The target is an AcrR family transcriptional regulator from Actinomadura.

Target sequence: MSKGAVYFHFSSKEDLALAVINEQRFLWPDLVNELRGLHPRAMNLLLALTSQVADVFLDNVLVRASLRLAFETCDKMSPWVPSLLVDWADIIDRLLSEAQEAGDVLPEVDTRYAAEFIVGSFAGCQRISEIETGRADLRWRVAMMWHHLLPTMVTEECLADMEPVLRNMGQRAYTA

Starting minibinder: SEDDEFELDLAMFIAAAISIYEEALDGGESIEEAMEAAEDILINWFGYSPEEAERLAKPSEKELKRMIERRKAQ

Here is the predicted structure of the unmutated complex.
Amino acid sequence: MSKGAVYFHFSSKEDLALAVINEQRFLWPDLVNELRGLHPRAMNLLLALTSQVADVFLDNVLVRASLRLAFETCDKMSPWVPSLLVDWADIIDRLLSEAQEAGDVLPEVDTRYAAEFIVGSFAGCQRISEIETGRADLRWRVAMMWHHLLPTMVTEECLADMEPVLRNMGQRAYTA
Amino acid sequence: SEDDEFELDLAMFIAAAISIYEEALDGGESIEEAMEAAEDILINWFGYSPEEAERLAKPSEKELKRMIERRKAQ
């Protein structure tokens, strides 16, 4: 293939940024579908999803770059360009709504707002983990995120059911 | 930071290589040929020397192959 073919496909750095975003977008629906077969309870699915997203983050430079692009270029990209933050919030909002319908998430919880808060919290956990330990403690920080968030959103019974799940999520994590 | 910029450039290299490989699939282009074409993006758009572009591409071949295989399985 001639080297000239590259120039026919990419006319700007924005095209390259879009390529990064598009190459990782299919991962999230596929991961949810996979986990749904293992976790019929939506709250369990959501906790498992965030733990596996941490693993994907460790292994996939396109995902890490997509998060950076979402924060650094969100006001500079065309509005129809997809955002990792929006993709994540859409998925989490759906799972929280399912958990709410099942009686695990409290009826007064605004699931869209909670989803956006979770996305922001994960991004913060990721950034601090990156800076302090090269992401060595990311799984543990995600477990701690849930430790603080779940009591605000779920019934006492659901919280008790999820406590062993959270311990397992953090079990492998470097702690000091 | 410089590590942050390198990671973004690496991601753009990988995404470009995948796109070129997939579009050249009907034409028979190898992964190695797609990587060479993507290296031109690093040189022409990001200002890397040919040596820097090669250093970026060399460790990426295994990761690129893994990503392509995963995409085919899905």

All structures and outcomes described here are computed predictions, not measurements.

## Design 1

Once L8E, I18V, W45T and E63L are made, the binder is predicted to grip the target more loosely than the template, meaning the best design so far (here, the starting one). Binder L8 rests against target L69, whereas E8 forms a salt bridge with target R68 and approaches the like charge of E72. Shrinking binder W45 also loosens its contact with target S11. Lost packing may outweigh the new salt bridge, and the template stays.

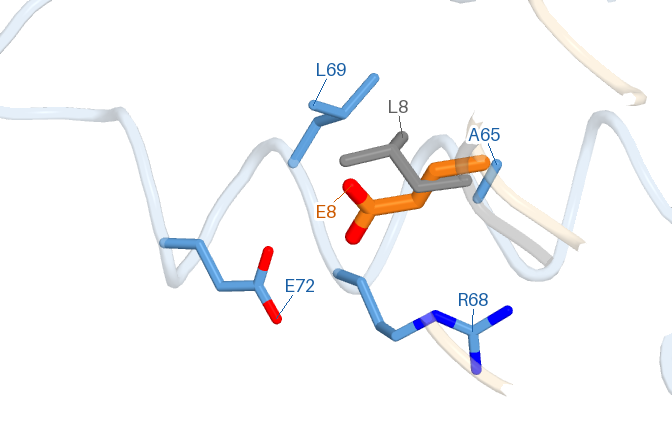
L8E beside target R68, L69 and E72, with the old side chain gray, the new one orange and target residues blue. Throughout, dashed lines are the polar contacts of just the one model drawn; a bond that most other predictions lack is treated as absent in the text.

## Design 2

Introduced together, M12I and A15E are a large setback for predicted binding. In the template, binder M12 and A15 cover a nonpolar patch formed by target L16, A17, A19 and V20. The variant cannot be placed reliably, but burying a charged glutamate there is a plausible cost.

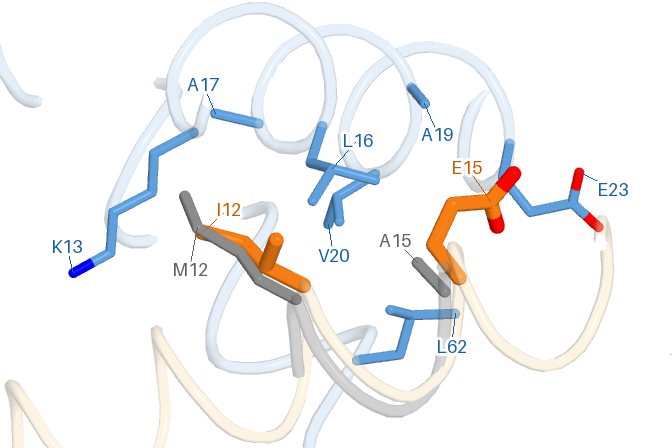
A15E and M12I near target L16, A17, A19 and V20.

## Design 3

After I18V and E22I, modelled binding moves sharply downward. Binder I18 lies against target E23, and binder E22 puts a like charge near the same residue. Removing that charge looks helpful on paper, yet no convincing complex forms, and the contacts do not reveal which replacement is responsible.

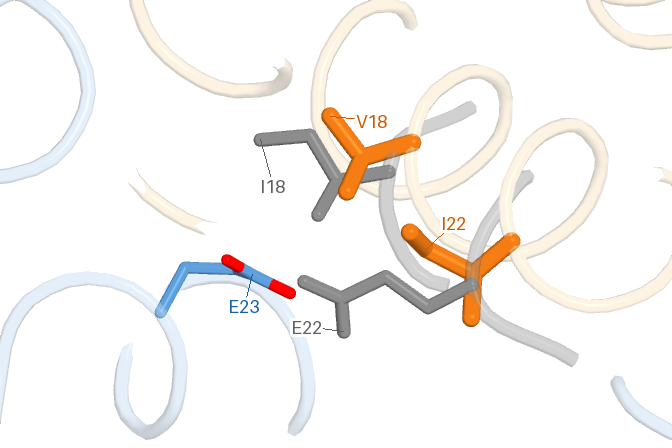
I18V and E22I beside target E23.

## Design 4

With A15G and I41M in place, the target is predicted to be engaged far worse than by the template. Binder A15 had touched target A19 and V20, while I41, on the binder's second helix, met target V6 and F10. One replacement removes a methyl group and the other trades a branched side chain for a flexible one. With no dependable structure, their effects cannot be separated.

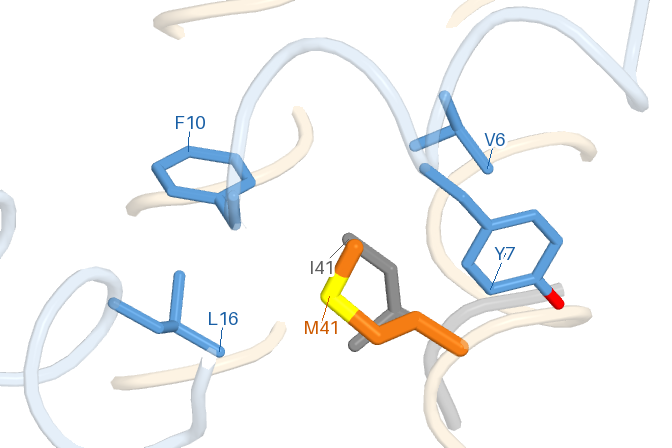
I41M among target V6, Y7, F10 and L16.

## Design 5

Once I18K and S19R are made, the binder is expected to hold the target far more loosely. Positive charges might seem suited to target E23, which touches binder I18 and accepts a hydrogen bond from binder S19. However, S19 also sits against target F10, where arginine may be too large. The binding geometry becomes uncertain.

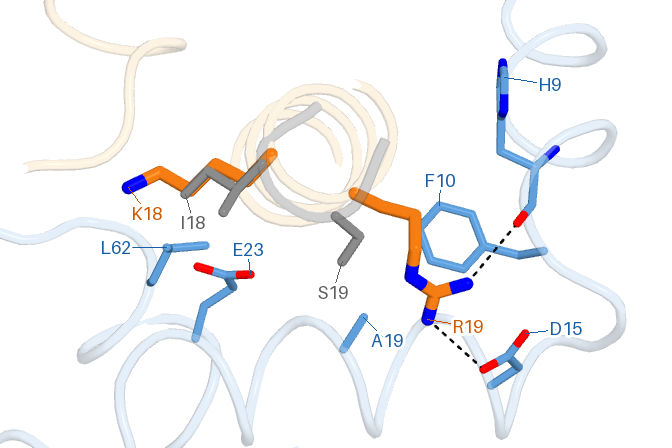
S19R and I18K near target H9, F10 and E23.

## Design 6

Introduced into this binder, M12Y and A24N are a predicted improvement, and the design becomes the template. Binder Y12 keeps the methionine's contacts with target L16, A17 and V20 and adds K13. An aromatic ring can cover both a nonpolar patch and the hydrocarbon stem of a lysine. Binder N24 only grazes target M1 and V6, and binder A11 loses its packing against target L62. The tyrosine is therefore the likelier contributor, although it is not tested alone.

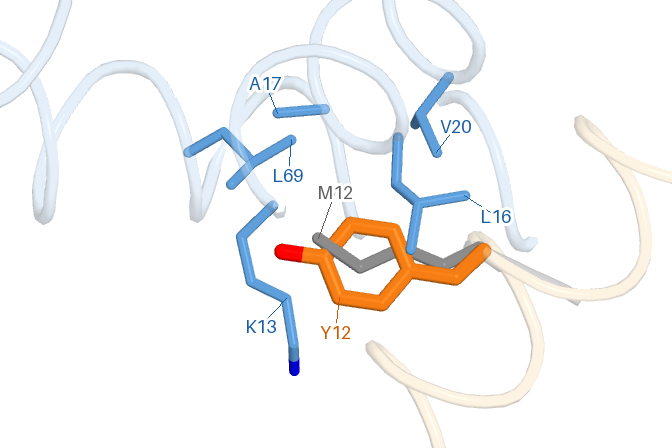
M12Y with target K13, L16, A17 and V20.

## Design 7

After A16G and S19D, computed binding falls steeply. Both binder positions lean on target F10 in the template. G16 scarcely reaches that ring, while D19 lies against target H9 instead and brings a negative charge near target E23. Uncovering F10 and adding repulsion probably outweigh the packing gained elsewhere, such as that of binder D40 with target V6.

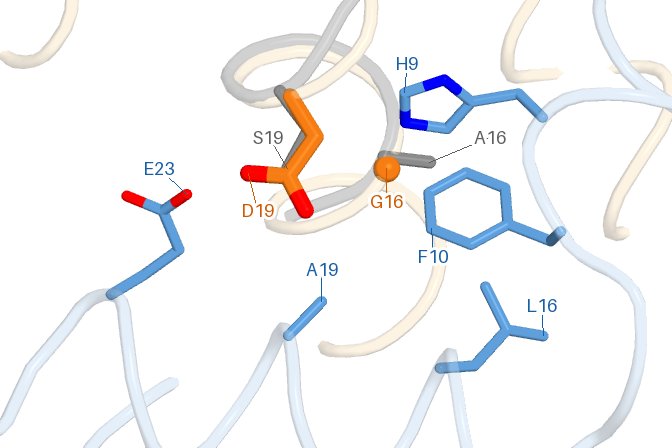
S19D and A16G near target H9, F10 and E23.

## Design 8

With L8D and E23W in the binder, predicted engagement is far worse, and no reliable arrangement emerges. In the template, binder L8 packs against target R68 and L69, and binder E23 hydrogen-bonds to target H9. Aspartate offers little of leucine's nonpolar surface, and tryptophan cannot accept a hydrogen bond as glutamate does, so either loss could matter.

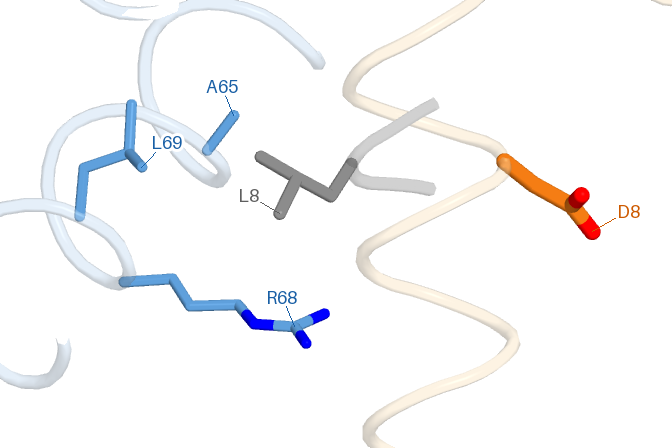
L8D, overlaid on the template's pose, beside target A65, R68 and L69.

## Design 9

Once E7Y and A11F are made, the modelled grip is far looser than the template's. Binder E7 had formed a salt bridge with target R64 and touched V61, while binder A11 sat against target V20. The new complex is poorly defined. Tyrosine necessarily gives up the charge pair, and phenylalanine may overfill a space suited to a methyl group.

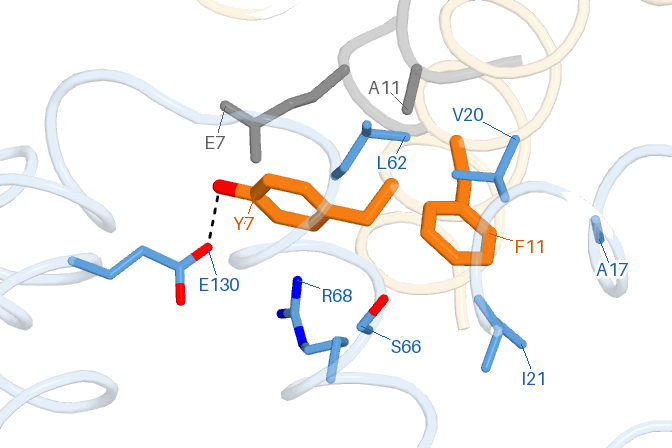
A11F and E7Y near target V20, L62 and R68.

## Design 10

Together, E7V, I20Y, E29F and D40S are a major predicted setback, leaving no trustworthy structure. Valine cannot keep the salt bridge from binder E7 to target R64. In the template, binder D40 contacts target K3, while binder I20 only brushes target V6 and F10, and binder E29 skims target M1. The lost bridge is one suspect among several.

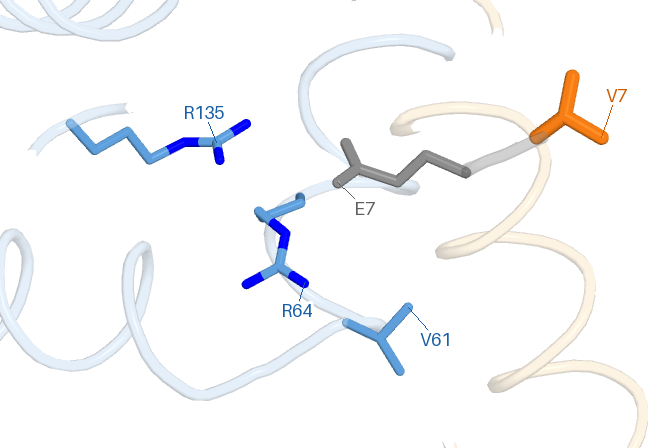
E7V beside target V61, R64 and R135.

## Design 11

Per the model, binding after E5D, A15F, A16Y and I18Y moves far downward, and the binder finds no clear placement. Binder A15 and A16 had fitted against target A19, V20 and F10, with binder I18 against target E23. Aromatic rings along this close-fitting face could prop the helices apart. Shortening binder E5 may also disturb its salt bridge with target R68.

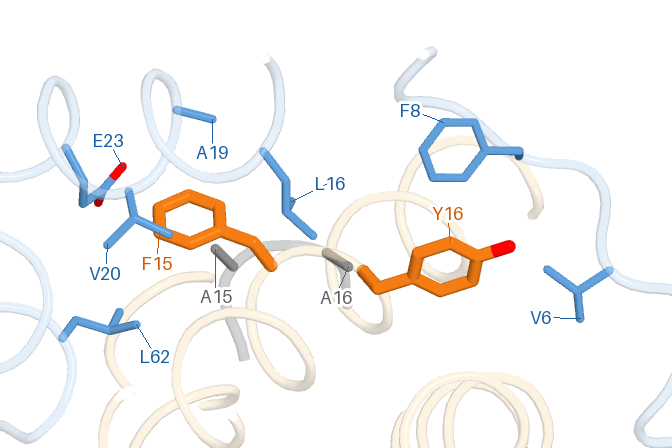
A15F and A16Y near target V6, L16, A19 and V20.

## Design 12

With I18L and G27D in place, the target is predicted to be engaged better, and both replacements enter the template. Binder L18 still lies against target E23, and D27, in a binder loop, just reaches target M1. The clearer changes lie elsewhere: binder L42 meets target L16 and binder R70 forms a salt bridge with target D59, although binder S19 eases off target F10. The binder may settle slightly differently, but local contacts do not explain the gain.

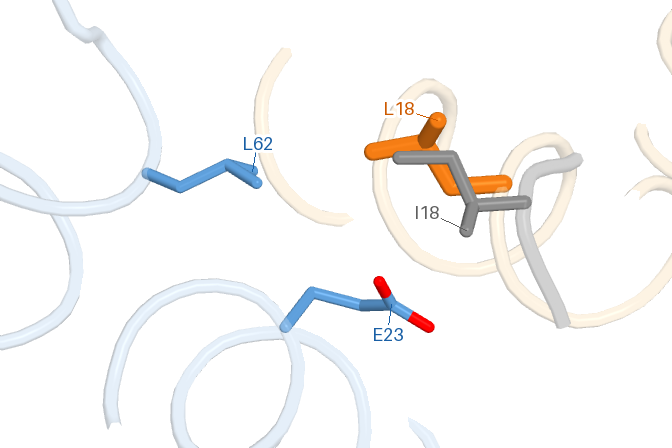
I18L beside target E23 and L62.

## Design 13

Once E7Q and N24A are made, the binder is expected to grip more loosely than the template. Glutamine is about the size of glutamate but uncharged, and binder Q7 loses the salt bridge to target R64, barely meeting it or V61. Binder A24 gives up a faint contact with target M1, and binder R66 and R70 lose their bridges to target D59. The result suggests that charge matters at position 7, without isolating it.

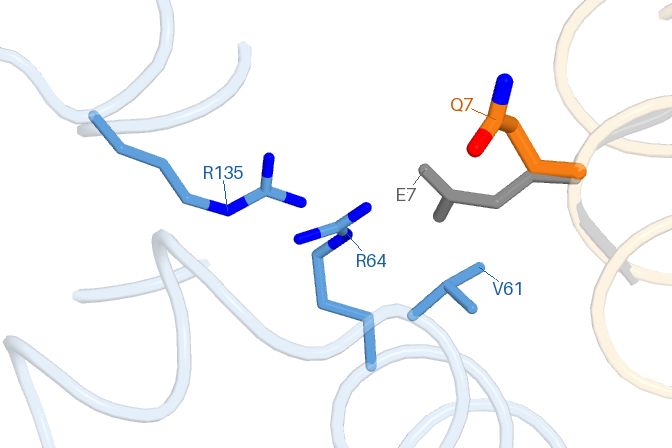
E7Q with target V61, R64 and R135.

## Design 14

Introduced as a pair, E22N and R71H are a large setback for computed binding, with no credible complex. R71, on the binder's third helix, holds target E23 through a salt bridge and a hydrogen bond to its backbone, and also rests on target F26. A shorter, mostly neutral histidine is unlikely to do all this. Any relief of repulsion from neutralizing binder E22 fails to compensate.

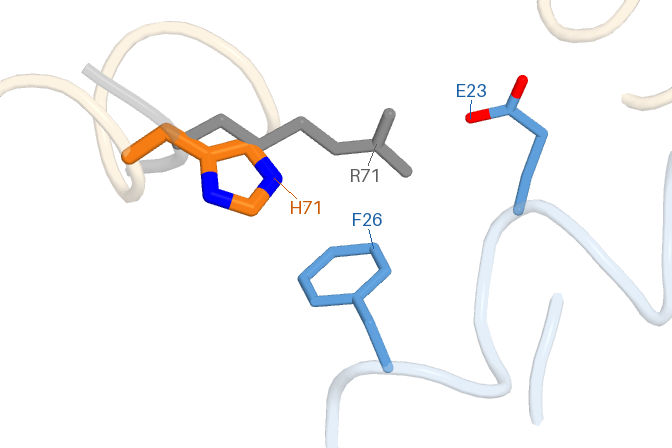
R71H, overlaid on the template's pose, beside target E23 and F26.

## Design 15

After A11F and L18H, predicted binding drops far below the template's, and the binder's position is unresolved. Binder A11 had met target V20, and binder L18 target E23. Phenylalanine at position 11 has now fared badly with different partners, which points to crowding, though histidine may contribute.

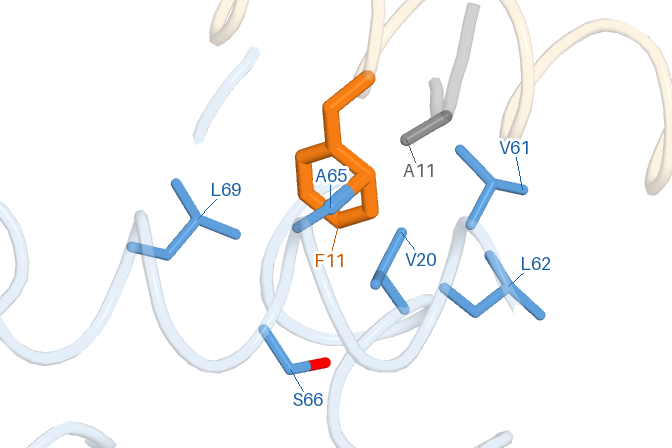
A11F among target V20, V61, L62 and A65.

## Design 16

With L18I and D27S in place, modelled engagement is worse than the template's. Binder I18 still contacts target E23, while binder S27 makes no lasting contact. Binder L42 leaves target L16, and the salt bridges from binder R66 and R70 to target D59 disappear. This roughly reverses design 12, but the same positions change together, so neither earns sole credit.

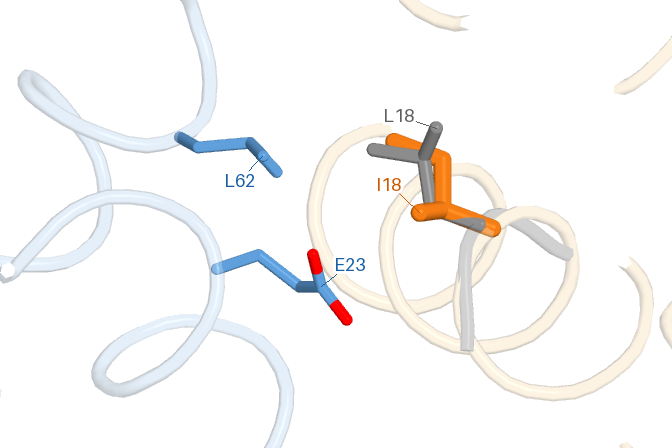
L18I beside target E23 and L62.

## Design 17

Once D4A, A15G, S19T and F46H are made, the binder is predicted to grip more tightly, and all are kept. Binder T19 packs against target F10 and hydrogen-bonds to target E23, both of which serine only skimmed in the template. Threonine's methyl and hydroxyl groups seem to suit this mixed site. Binder H46 gives up packing with target F10 and K13, retains S12 and L16, and adds a hydrogen bond to the F10 backbone.

Binder A4 preserves a backbone hydrogen bond to target R68 while removing a like charge near target E130. Binder G15 touches target A19 and V20 more lightly than alanine did. Elsewhere, binder I20, D40 and W45 gain contacts with target F10, Y7 and S11, respectively. The improvement belongs to the whole set, and glycine may be merely tolerated.

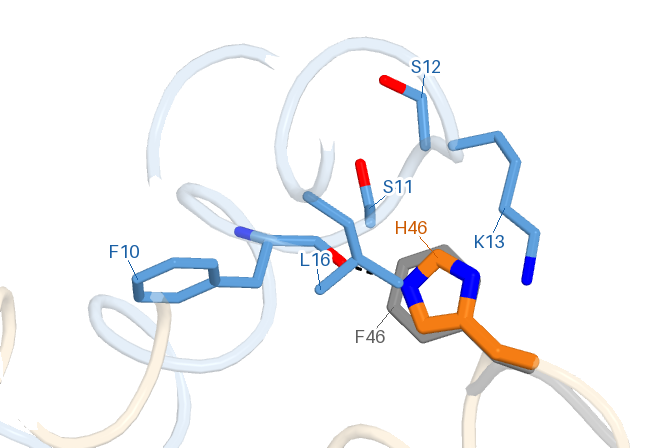
F46H with target F10, S12, K13 and L16.

## What the target favors

Design 17 is the best overall, with predicted binding far better than at the start. It carries D4A, M12Y, A15G, I18L, S19T, A24N, G27D and F46H.

Final sequence: SEDAEFELDLAYFIGAALTIYEENLDDGESIEEAMEAAEDILINWHGYSPEEAERLAKPSEKELKRMIERRKAQ

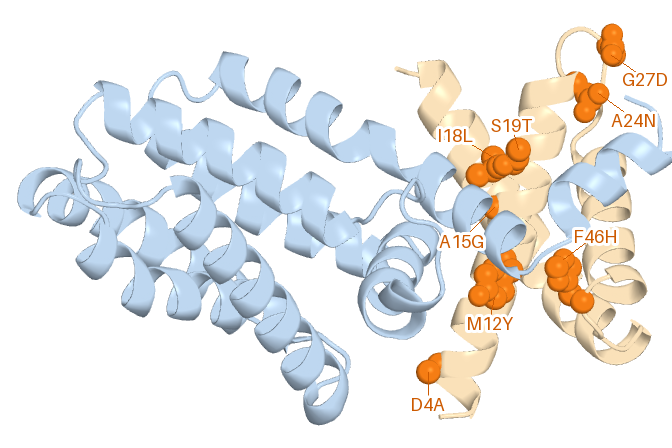
The final complex, with the target pale blue, the binder pale orange and side chains that differ from the start as orange spheres.

Because replacements always come in groups, preferences at single positions are inferences. The predictions favor a first helix that covers the target's nonpolar surface, with leucine at binder position 8 against target L69 and tyrosine at 12 across target K13, L16 and V20. They favor small residues at binder positions 11, 15 and 16, leucine at 18, and a compact hydroxyl side chain at 19 between target F10 and E23. Binder I41, L42, W45 and H46 extend the interface over target Y7, F10, S11 and L16.

Around this core, the predictions favor complementary charges: binder E7 with target R64, binder R66 and R70 with target D59, and binder R71 with target E23. They disfavor removing the charges at 7 or 71, placing acids at 8 or 15, charging position 19, and forcing aromatic rings into positions 11, 15 or 16.